Target, the lipoprotein carrier LolA from Spirochaetaceae: MVKRLTAAWVCVLWVTGGLVGQEVLTAQQFFEQVAQRYAQIKDYVADITITTPQSVMRGTLFYKRPGKLRIDFSEPEDQVLVSTGEELLIYVPSERVVLQQSLSGSGLQLATGEGLALLRRNYSIAYLEGPGYVSLDPEELVAAGKGSPEPVVKLNLTWRSTRVGFRQIIMSVGQDGYMRRLKGVTVDYQEVTFDFVNIRVNQNLPDARFEYDSPPSANVYYNFLFNPES

Starting binder, a 122-residue nanobody: QVQLVESGGGLVQAGGSLRLSCAASGRTSGIIAVGWFRQAPGKERDIVAAINLKNGTIYYADSVKGRFTISRDNAKNTVYLQMNSLKPEDTAVYYCNADYRPSGSDELGDSWGQGTQVTVSS

Co-folded model of the target and the binder:
């Protein structure tokens, strides 16, 4: 069995930074490798930056399968986002407010095995800038100190037939095989960017990490982010 | 029912300009947003620019920021895409898309135009 390592070799190829390209993966095949990698993750920790037209937020992202998410924000200070698989709770201490949103259709689960399965079913997948590694950010932004030159493969995900979540997602995958960036265009044509840095997988995170009790003095607001039914 | 007709495409040399028009007819009062998309051979249809007609918010893809301008003329039910400093990589079929709420429905629908070819020669 001279070629008995082809399947394991494809996995080794991603770990070792690639064997010389006897085969160029299609965008769908590349996506499937990312999805399979995320399906093996029980939990992970990463540094996250969330950029909207109105704000830039920074923090530490914790994930545990199935569907548990937590972000401890450093910017804004002391803001906490928690999901237990069904609801998203954001505590905003400067306003003494808890914002509650159904997790269904949110962008936050896209960097998970569950989220990648949803993308597989609902999006058409193509390379944005070919199958090779390209700079994450444009050269002029990198030269100005406003971007990263990190080598990534960029996938262009477009909605096939229905209007759910994002109209378009650009997914940038790093040399370690994990998502470095998700950039989405919402149904209202707003751009949201998620950046992930320093991912550490399978840290055996305790379930207690994902528990959160609202401060008694906080006002609670419901379903404020977007219509989850869309 | 909303019908969309694109016009203004053509052949232009690199560095040139074109202005695309998307004329809407039918139940235009229900239109929420209009987007320009483009599709090059062998590629997916990508967002280029969009305008929300209810609040005026404008989106541009990174590849066209600073070169393309989207605008509207409500009296003519027309959305324009001014394309300046055109590059060969801008060569594509350009489509407009209107998001609307059909009468008697609380679901959002959309309509596509037939497309207009833009070819930028080097």
């Amino acid at each position: 069995m001279v070629k008995r390592l082809t399947a394991a070799w494809v996995c080794v190829l991603w770990v070792t930074g690639g064997l010389v390209g006897q085969e160029v993966l299609t965008a769908q095949q590349f996506f499937e490798q990312v999805a399979q990698r995320y399906a093996q993750i029980k939990d992970y920790v990463a540094d996250i930056t969330i950029t909207t037209p109105q704000s830039v937020m920074r923090g530490t992202l914790f994930y545990k399968r199935p569907g548990k998410l937590r972000i401890d924000f450093s910017e804004p200070e002391d803001q906490v986002l928690v999901s237990t698989g069904e609801e998203l709770l954001i505590y905003v201490p400067s306003e003494r407010v808890v914002l509650q949103q159904s997790l269904s259709g949110s962008g936050l689960q896209l960097a998970t095995g569950e989220g990648l399965a949803l993308l597989r079913r609902n999006y058409s997948i193509a390379y944005l800038e070919g199958p090779g590694y390209v700079s994450l950010d444009p050269e002029e932004l990198v030269a100005a100190g406003k971007g990263s030159p990190e080598p990534v493969v960029k996938l262009n995900l477009t909605w096939r037939s229905t209007r759910v979540g994002f109209r378009q997602i650009i997914m940038s995958v790093g040399q370690d095989g994990y998502m470095r960036r998700l950039k989405g265009v919402t149904v209202d044509y707003q751009e949201v960017t998620f950046d992930f840095v320093n991912i550490r997988v399978n840290q055996n995170l305790p379930d207690a990490r994902f528990e959160y009790d609202s401060p008694p003095s906080a006002n609670v607001y419901y379903n404020f982010l977007f219509n989850p039914e869309s | 029912q909303v019908q969309l007709v694109e016009s203004g495409g053509g052949l232009v040399q690199a560095g040139g300009s074109l202005r695309l028009s998307c004329a809407a007819s039918g139940r235009t009062s229900g239109i929420i947003a209009v987007g320009w998309f483009r599709q090059a051979p062998g590629k997916e249809r990508d967002i280029v620019a969009a305008i929300n007609l209810k609040n005026g918010t404008i989106y541009y893809a990174d590849s066209v920021k600073g070169r393309f301008t989207i605008s509207r003329d409500n009296a003519k039910n027309t959305v324009y895409l001014q394309m300046n400093s055109l590059k060969p990589e801008d060569t594509a079929v350009y489509y407009c898309n209107a998001d609307y709420r059909p009468s008697g429905s609380d679901e959002l629908g959309d309509s596509w135009g037939q497309g207009t070819q833009v070819t930028v020669s080097s």

The nanobody starts on a patch of LolA strands and loops. Its A33, F37, I47, A50 and Y59 surround the target's Y189, while its D62 and D99 pair with the target's K183 and R163/R167, respectively. Numbering is sequential along each chain, and substitutions are always in the binder. All structures and binding effects here are computed, not measured. Each design is built on the baseline, meaning the best one so far.

## Design 1

Y59H/D99I/L108Y changes the CDR2 tyrosine lying against LolA's V185, Y189 and E191, plus two CDR3 residues: D99, paired with both arginines, and L108, which grazes R163. Binding-wise, the variant is predicted to be impaired. No reliable pose emerges, though lost aromatic packing or salt bridges could be responsible.

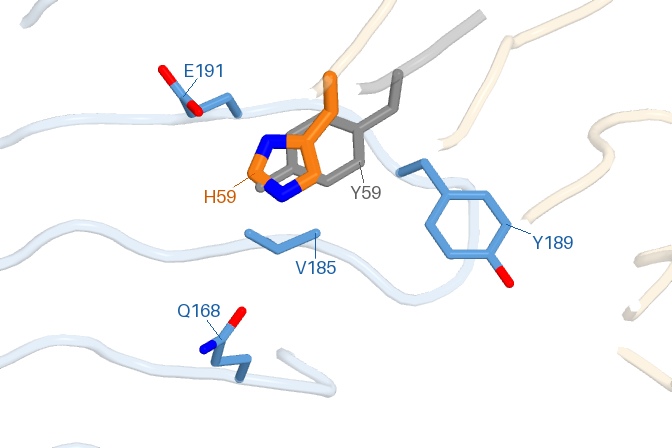
Y59H near LolA's V185, Y189 and E191, with the old side chain gray, the new one orange and target residues blue. Here and below, any dashes link polar atoms that lie close in one sampled model; the text counts only contacts that most of the models share.

## Design 2

Y59E/N97S/L108Y revisits Y59 and L108 and shortens N97, which brushes the target's R167 and Y189. If tested, it should come out far behind the baseline. Its placement is uncertain, but a glutamate at 59 might repel LolA's E191.

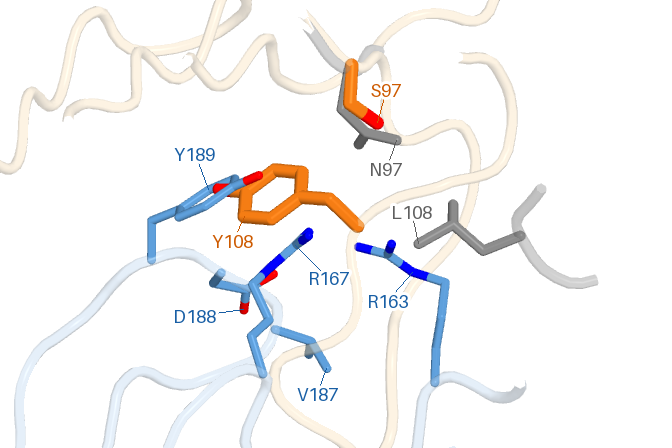
L108Y and N97S overlaid on the earlier pose, near LolA's R163, R167 and Y189.

## Design 3

P102K/S103A/L108K/G109E alters four CDR3 residues, of which only L108 reaches the target, lightly, at R163. Relative to the baseline, the predicted interaction is much stronger, and this becomes the new baseline. K108 now rests against LolA's C-terminal S230, while the other three make no lasting contact. That hardly explains so large a gain; altered loop shape may contribute.

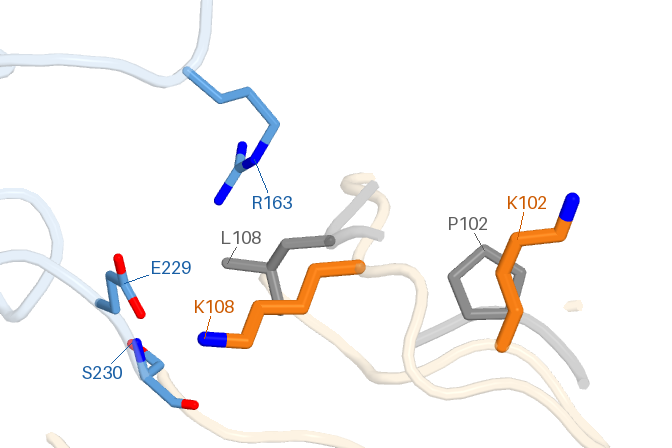
L108K and P102K with LolA's R163, E229 and S230.

## Design 4

A50Y/R101I replaces an alanine packed against the target's Y189 and an arginine skimming its S230. Carrying these, the binder is expected to attach much less firmly. The model cannot place it confidently. A tyrosine may not fit where a methyl group meets Y189.

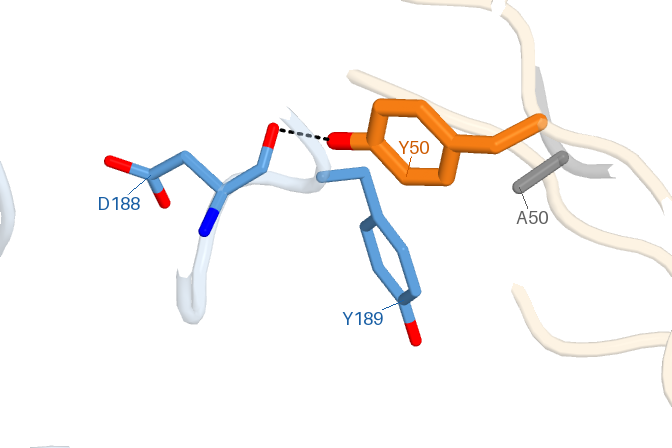
A50Y beside LolA's D188 and Y189.

## Design 5

G35M/A50D/Y59W/D99A changes three residues bordering LolA's Y189 (G35 only marginally), along with D99, now paired with R167 alone. Predicted binding drops sharply, with no dependable pose. Crowding Y189 or burying a charge beside it could each be costly.

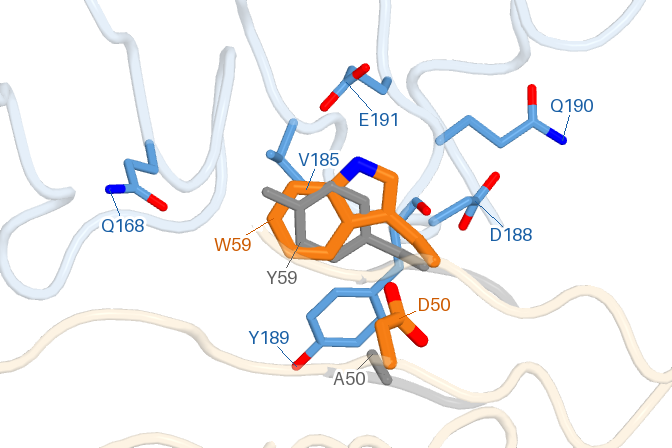
Y59W and A50D overlaid on the earlier pose, near LolA's V185, Y189 and E191.

## Design 6

Y59V/R101L/D110E swaps the tyrosine on the target's V185, Y189 and E191, the arginine near S230, and an aspartate with no stable contact. The computed verdict is greatly reduced binding. The pose is unresolved, but valine probably cannot cover the surface that the ring does.

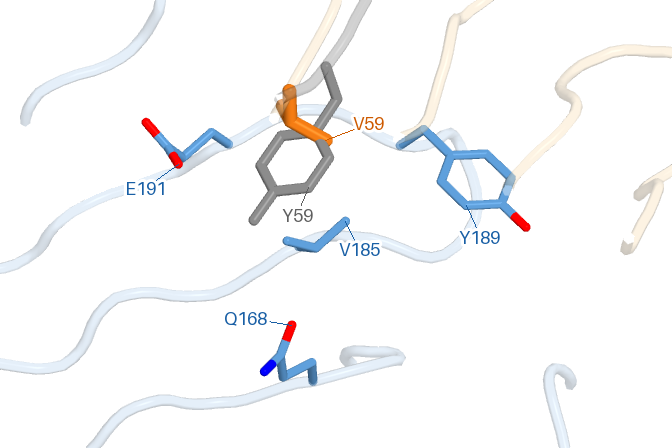
Y59V with LolA's Q168, V185, Y189 and E191.

## Design 7

A33I/Y59H/D99E replaces two residues packed on LolA's Y189 and lengthens the partner of its R167. Binding-wise, the model has this variant impaired. I33 still meets Y189, H59 keeps the tyrosine's contacts and adds a hydrogen bond to E191, and E99 retains the salt bridge. However, the binder's F37 loses Y189, perhaps because the bulkier I33 shifts the fit.

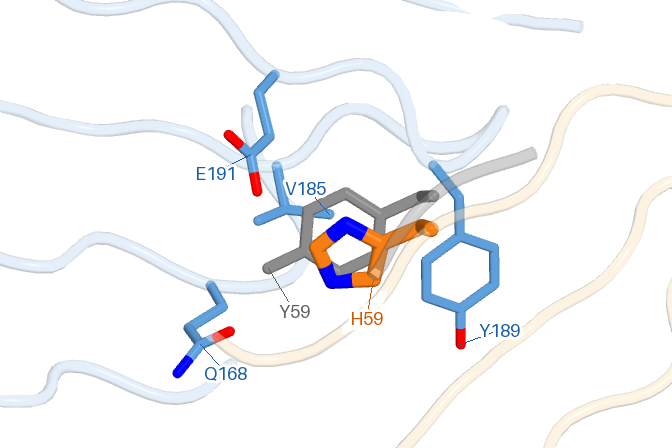
Y59H next to LolA's V185, Y189 and E191.

## Design 8

N52D/Y59D/D110E changes two residues without steady contacts, plus the tyrosine covering the target's V185, Y189 and E191. In a test, it would be expected to trail the baseline badly. There is no trustworthy pose, though added acids seem a poor match for LolA's D188 and E191.

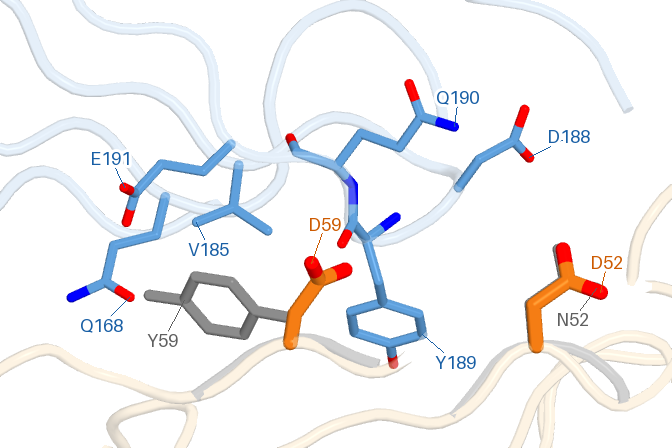
Y59D and N52D overlaid on the earlier pose, near LolA's D188, Y189 and E191.

## Design 9

G35M/T57N/N97I/K108Y involves G35 and N97 at the edge of LolA's Y189, T57 with no regular partner, and K108 on S230. Relative to the baseline, the modelled interaction is much weaker. With no settled pose, the cause is unclear, although M35 could crowd Y189.

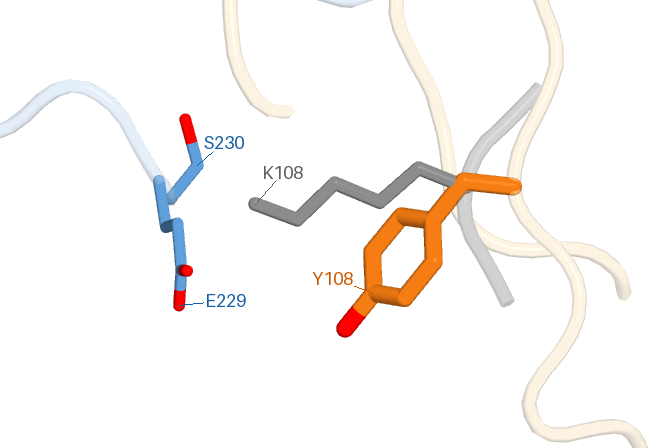
K108Y overlaid on the earlier pose, beside LolA's E229 and S230.

## Design 10

N55T/D99L changes a CDR2 residue with no lasting contact and the aspartate bridging to the target's R167. Carrying both, the binder is predicted to attach more firmly, so they join the baseline.

T55 still has no partner, but L99 packs on LolA's V187 and D188. The binder's I47 gains a backbone hydrogen bond to Q168 and its T57 meets P53, while Y59 leaves Y189 and K108 leaves S230. Binder D62 moves away from the like-charged E191, although K65 approaches the like-charged K183. Nonpolar packing at 99 plausibly helps the interface reseat, but neither substitution is tried alone.

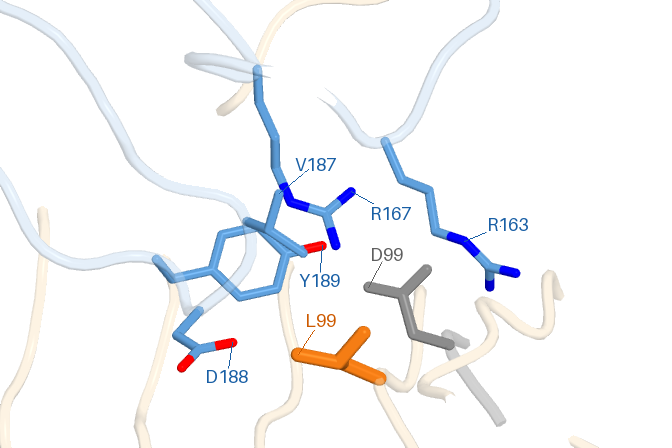
D99L among LolA's R167, V187, D188 and Y189.

## Design 11

A33G/T55V/S105T removes a methyl group touching the target's Y189 and changes two residues without steady contacts. Predicted binding rises, and all three are carried forward. G33 now only grazes Y189, and V55 brushes LolA's Q54 and Q190; T105 stays clear. The binder's I32 packs on D188, while its N52 hydrogen-bonds to the D188 backbone and contacts Q190. Glycine may let this target loop settle closer.

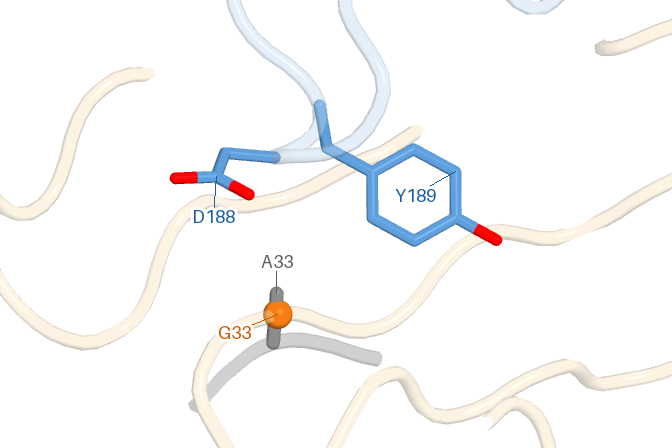
A33G beside LolA's D188 and Y189.

## Design 12

V34P/G35N/A50W/I51A changes A50, packed on LolA's Y189, and three residues that lightly touch it. The predicted verdict is much reduced binding, without a credible pose. Tryptophan may overfill the space around Y189, and proline could distort the binder's strand.

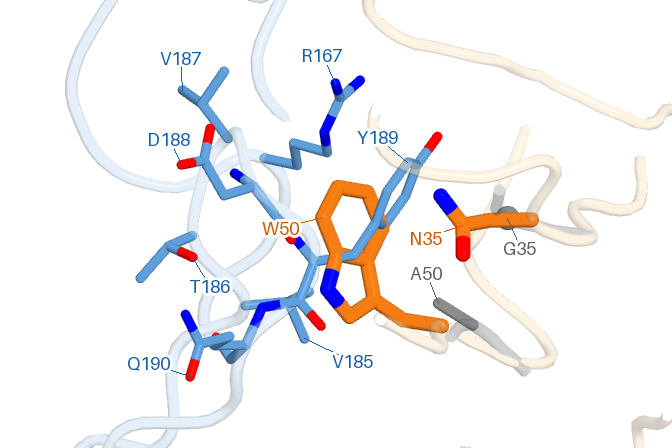
A50W and G35N overlaid on the earlier pose, near LolA's V187, D188 and Y189.

## Design 13

Y59R/L99Y/K108Q replaces Y59 on the target's V185 and E191, L99 on V187 and D188, and K108, which now forms a salt bridge with D188. Binding-wise, the variant is expected to be severely impaired. No clear pose is found, and disturbing any of these three contacts could explain it.

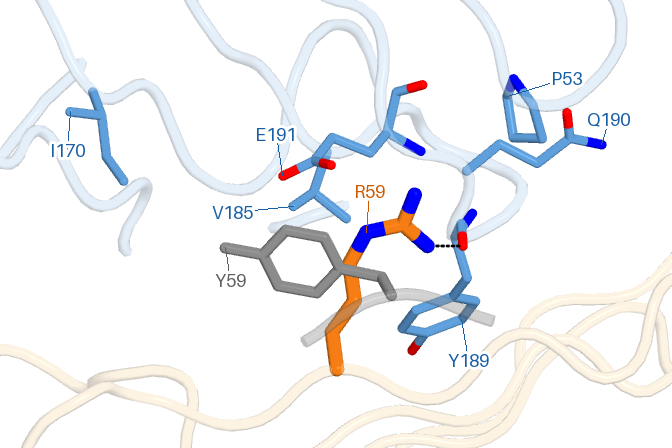
Y59R near LolA's V185, Y189 and E191.

## Design 14

V34I/Y59P/E109D/D110T changes V34 at the fringe of LolA's Y189, Y59 on V185 and E191, and the unpartnered E109. It also replaces D110, which now hydrogen-bonds to the target's T162 and pairs with R167. If tested, it should fall far behind the baseline.

I34 still skims Y189, D109 grazes R163, and P59 keeps E191 but loses V185. T110 gives up T162 and the salt bridge. Those losses probably outweigh a new hydrogen bond from the binder's N97 to R167.

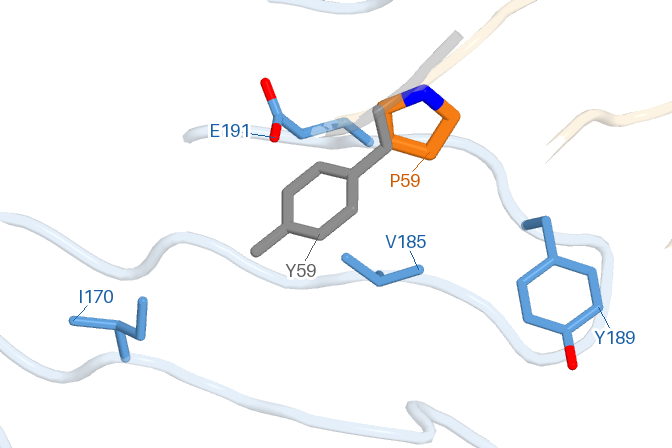
Y59P with LolA's I170, V185, Y189 and E191.

## Design 15

I51L/D110V changes a marginal neighbor of the target's Y189 and the aspartate holding T162 and R167. Relative to the baseline, the computed interaction is far weaker. The pose is uncertain, but valine can form neither of the aspartate's polar bonds, making it the likelier cause.

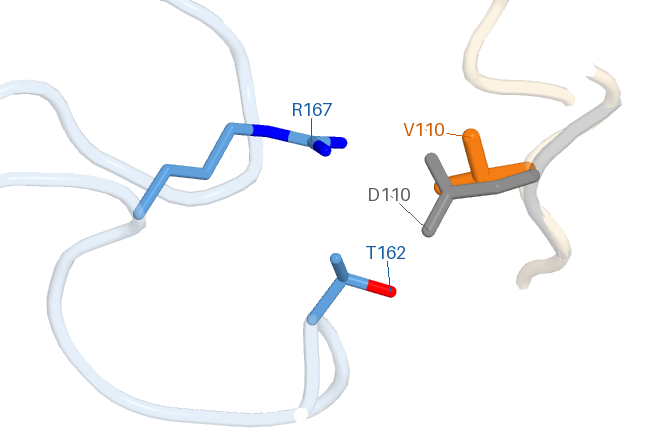
D110V overlaid on the earlier pose, beside LolA's T162 and R167.

## Design 16

L53F/K54R swaps two binder CDR2 residues that have no steady target contact. Carrying them, the binder is predicted to attach about as firmly, so the baseline stays. Neither new side chain engages LolA, which probably explains the lack of effect.

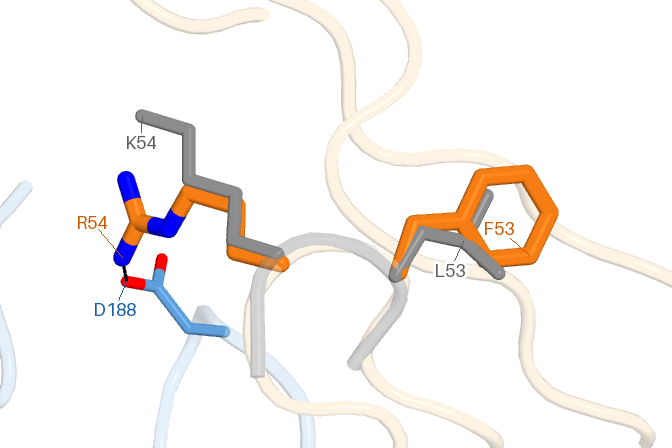
K54R and L53F with LolA's D188.

## What the target wants

The best overall is design 11, with a confidently modelled interface and much stronger predicted binding than the start. It carries A33G/N55V/D99L/P102K/S103A/S105T/L108K/G109E.

Final sequence: QVQLVESGGGLVQAGGSLRLSCAASGRTSGIIGVGWFRQAPGKERDIVAAINLKVGTIYYADSVKGRFTISRDNAKNTVYLQMNSLKPEDTAVYYCNALYRKAGTDEKEDSWGQGTQVTVSS

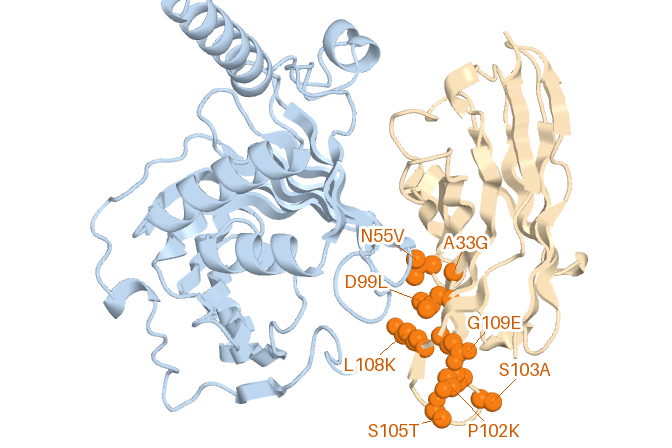
The final complex, with LolA pale blue, the binder pale orange and side chains that differ from the start as orange spheres.

The predictions favor a snug nonpolar seat for LolA's Y189, made by the binder's F37, I47 and A50, with N97 supplying a hydrogen bond and small residues at 33, 35 and 50. They also favor tyrosine at 59, over the target's V185 and E191, and leucine at 99, against V187 and D188. Around this core, the binder's K108 and N52 hold D188, D110 holds T162 and R167, and D62 pairs with K183. Framework residues E44 and D46 hydrogen-bond to the target's S124 and N156.

The models argue against adding bulk around Y189, replacing Y59, or removing the charge at 110 once it pairs with R167. Since every substitution came with others, these preferences are inferences from whole designs.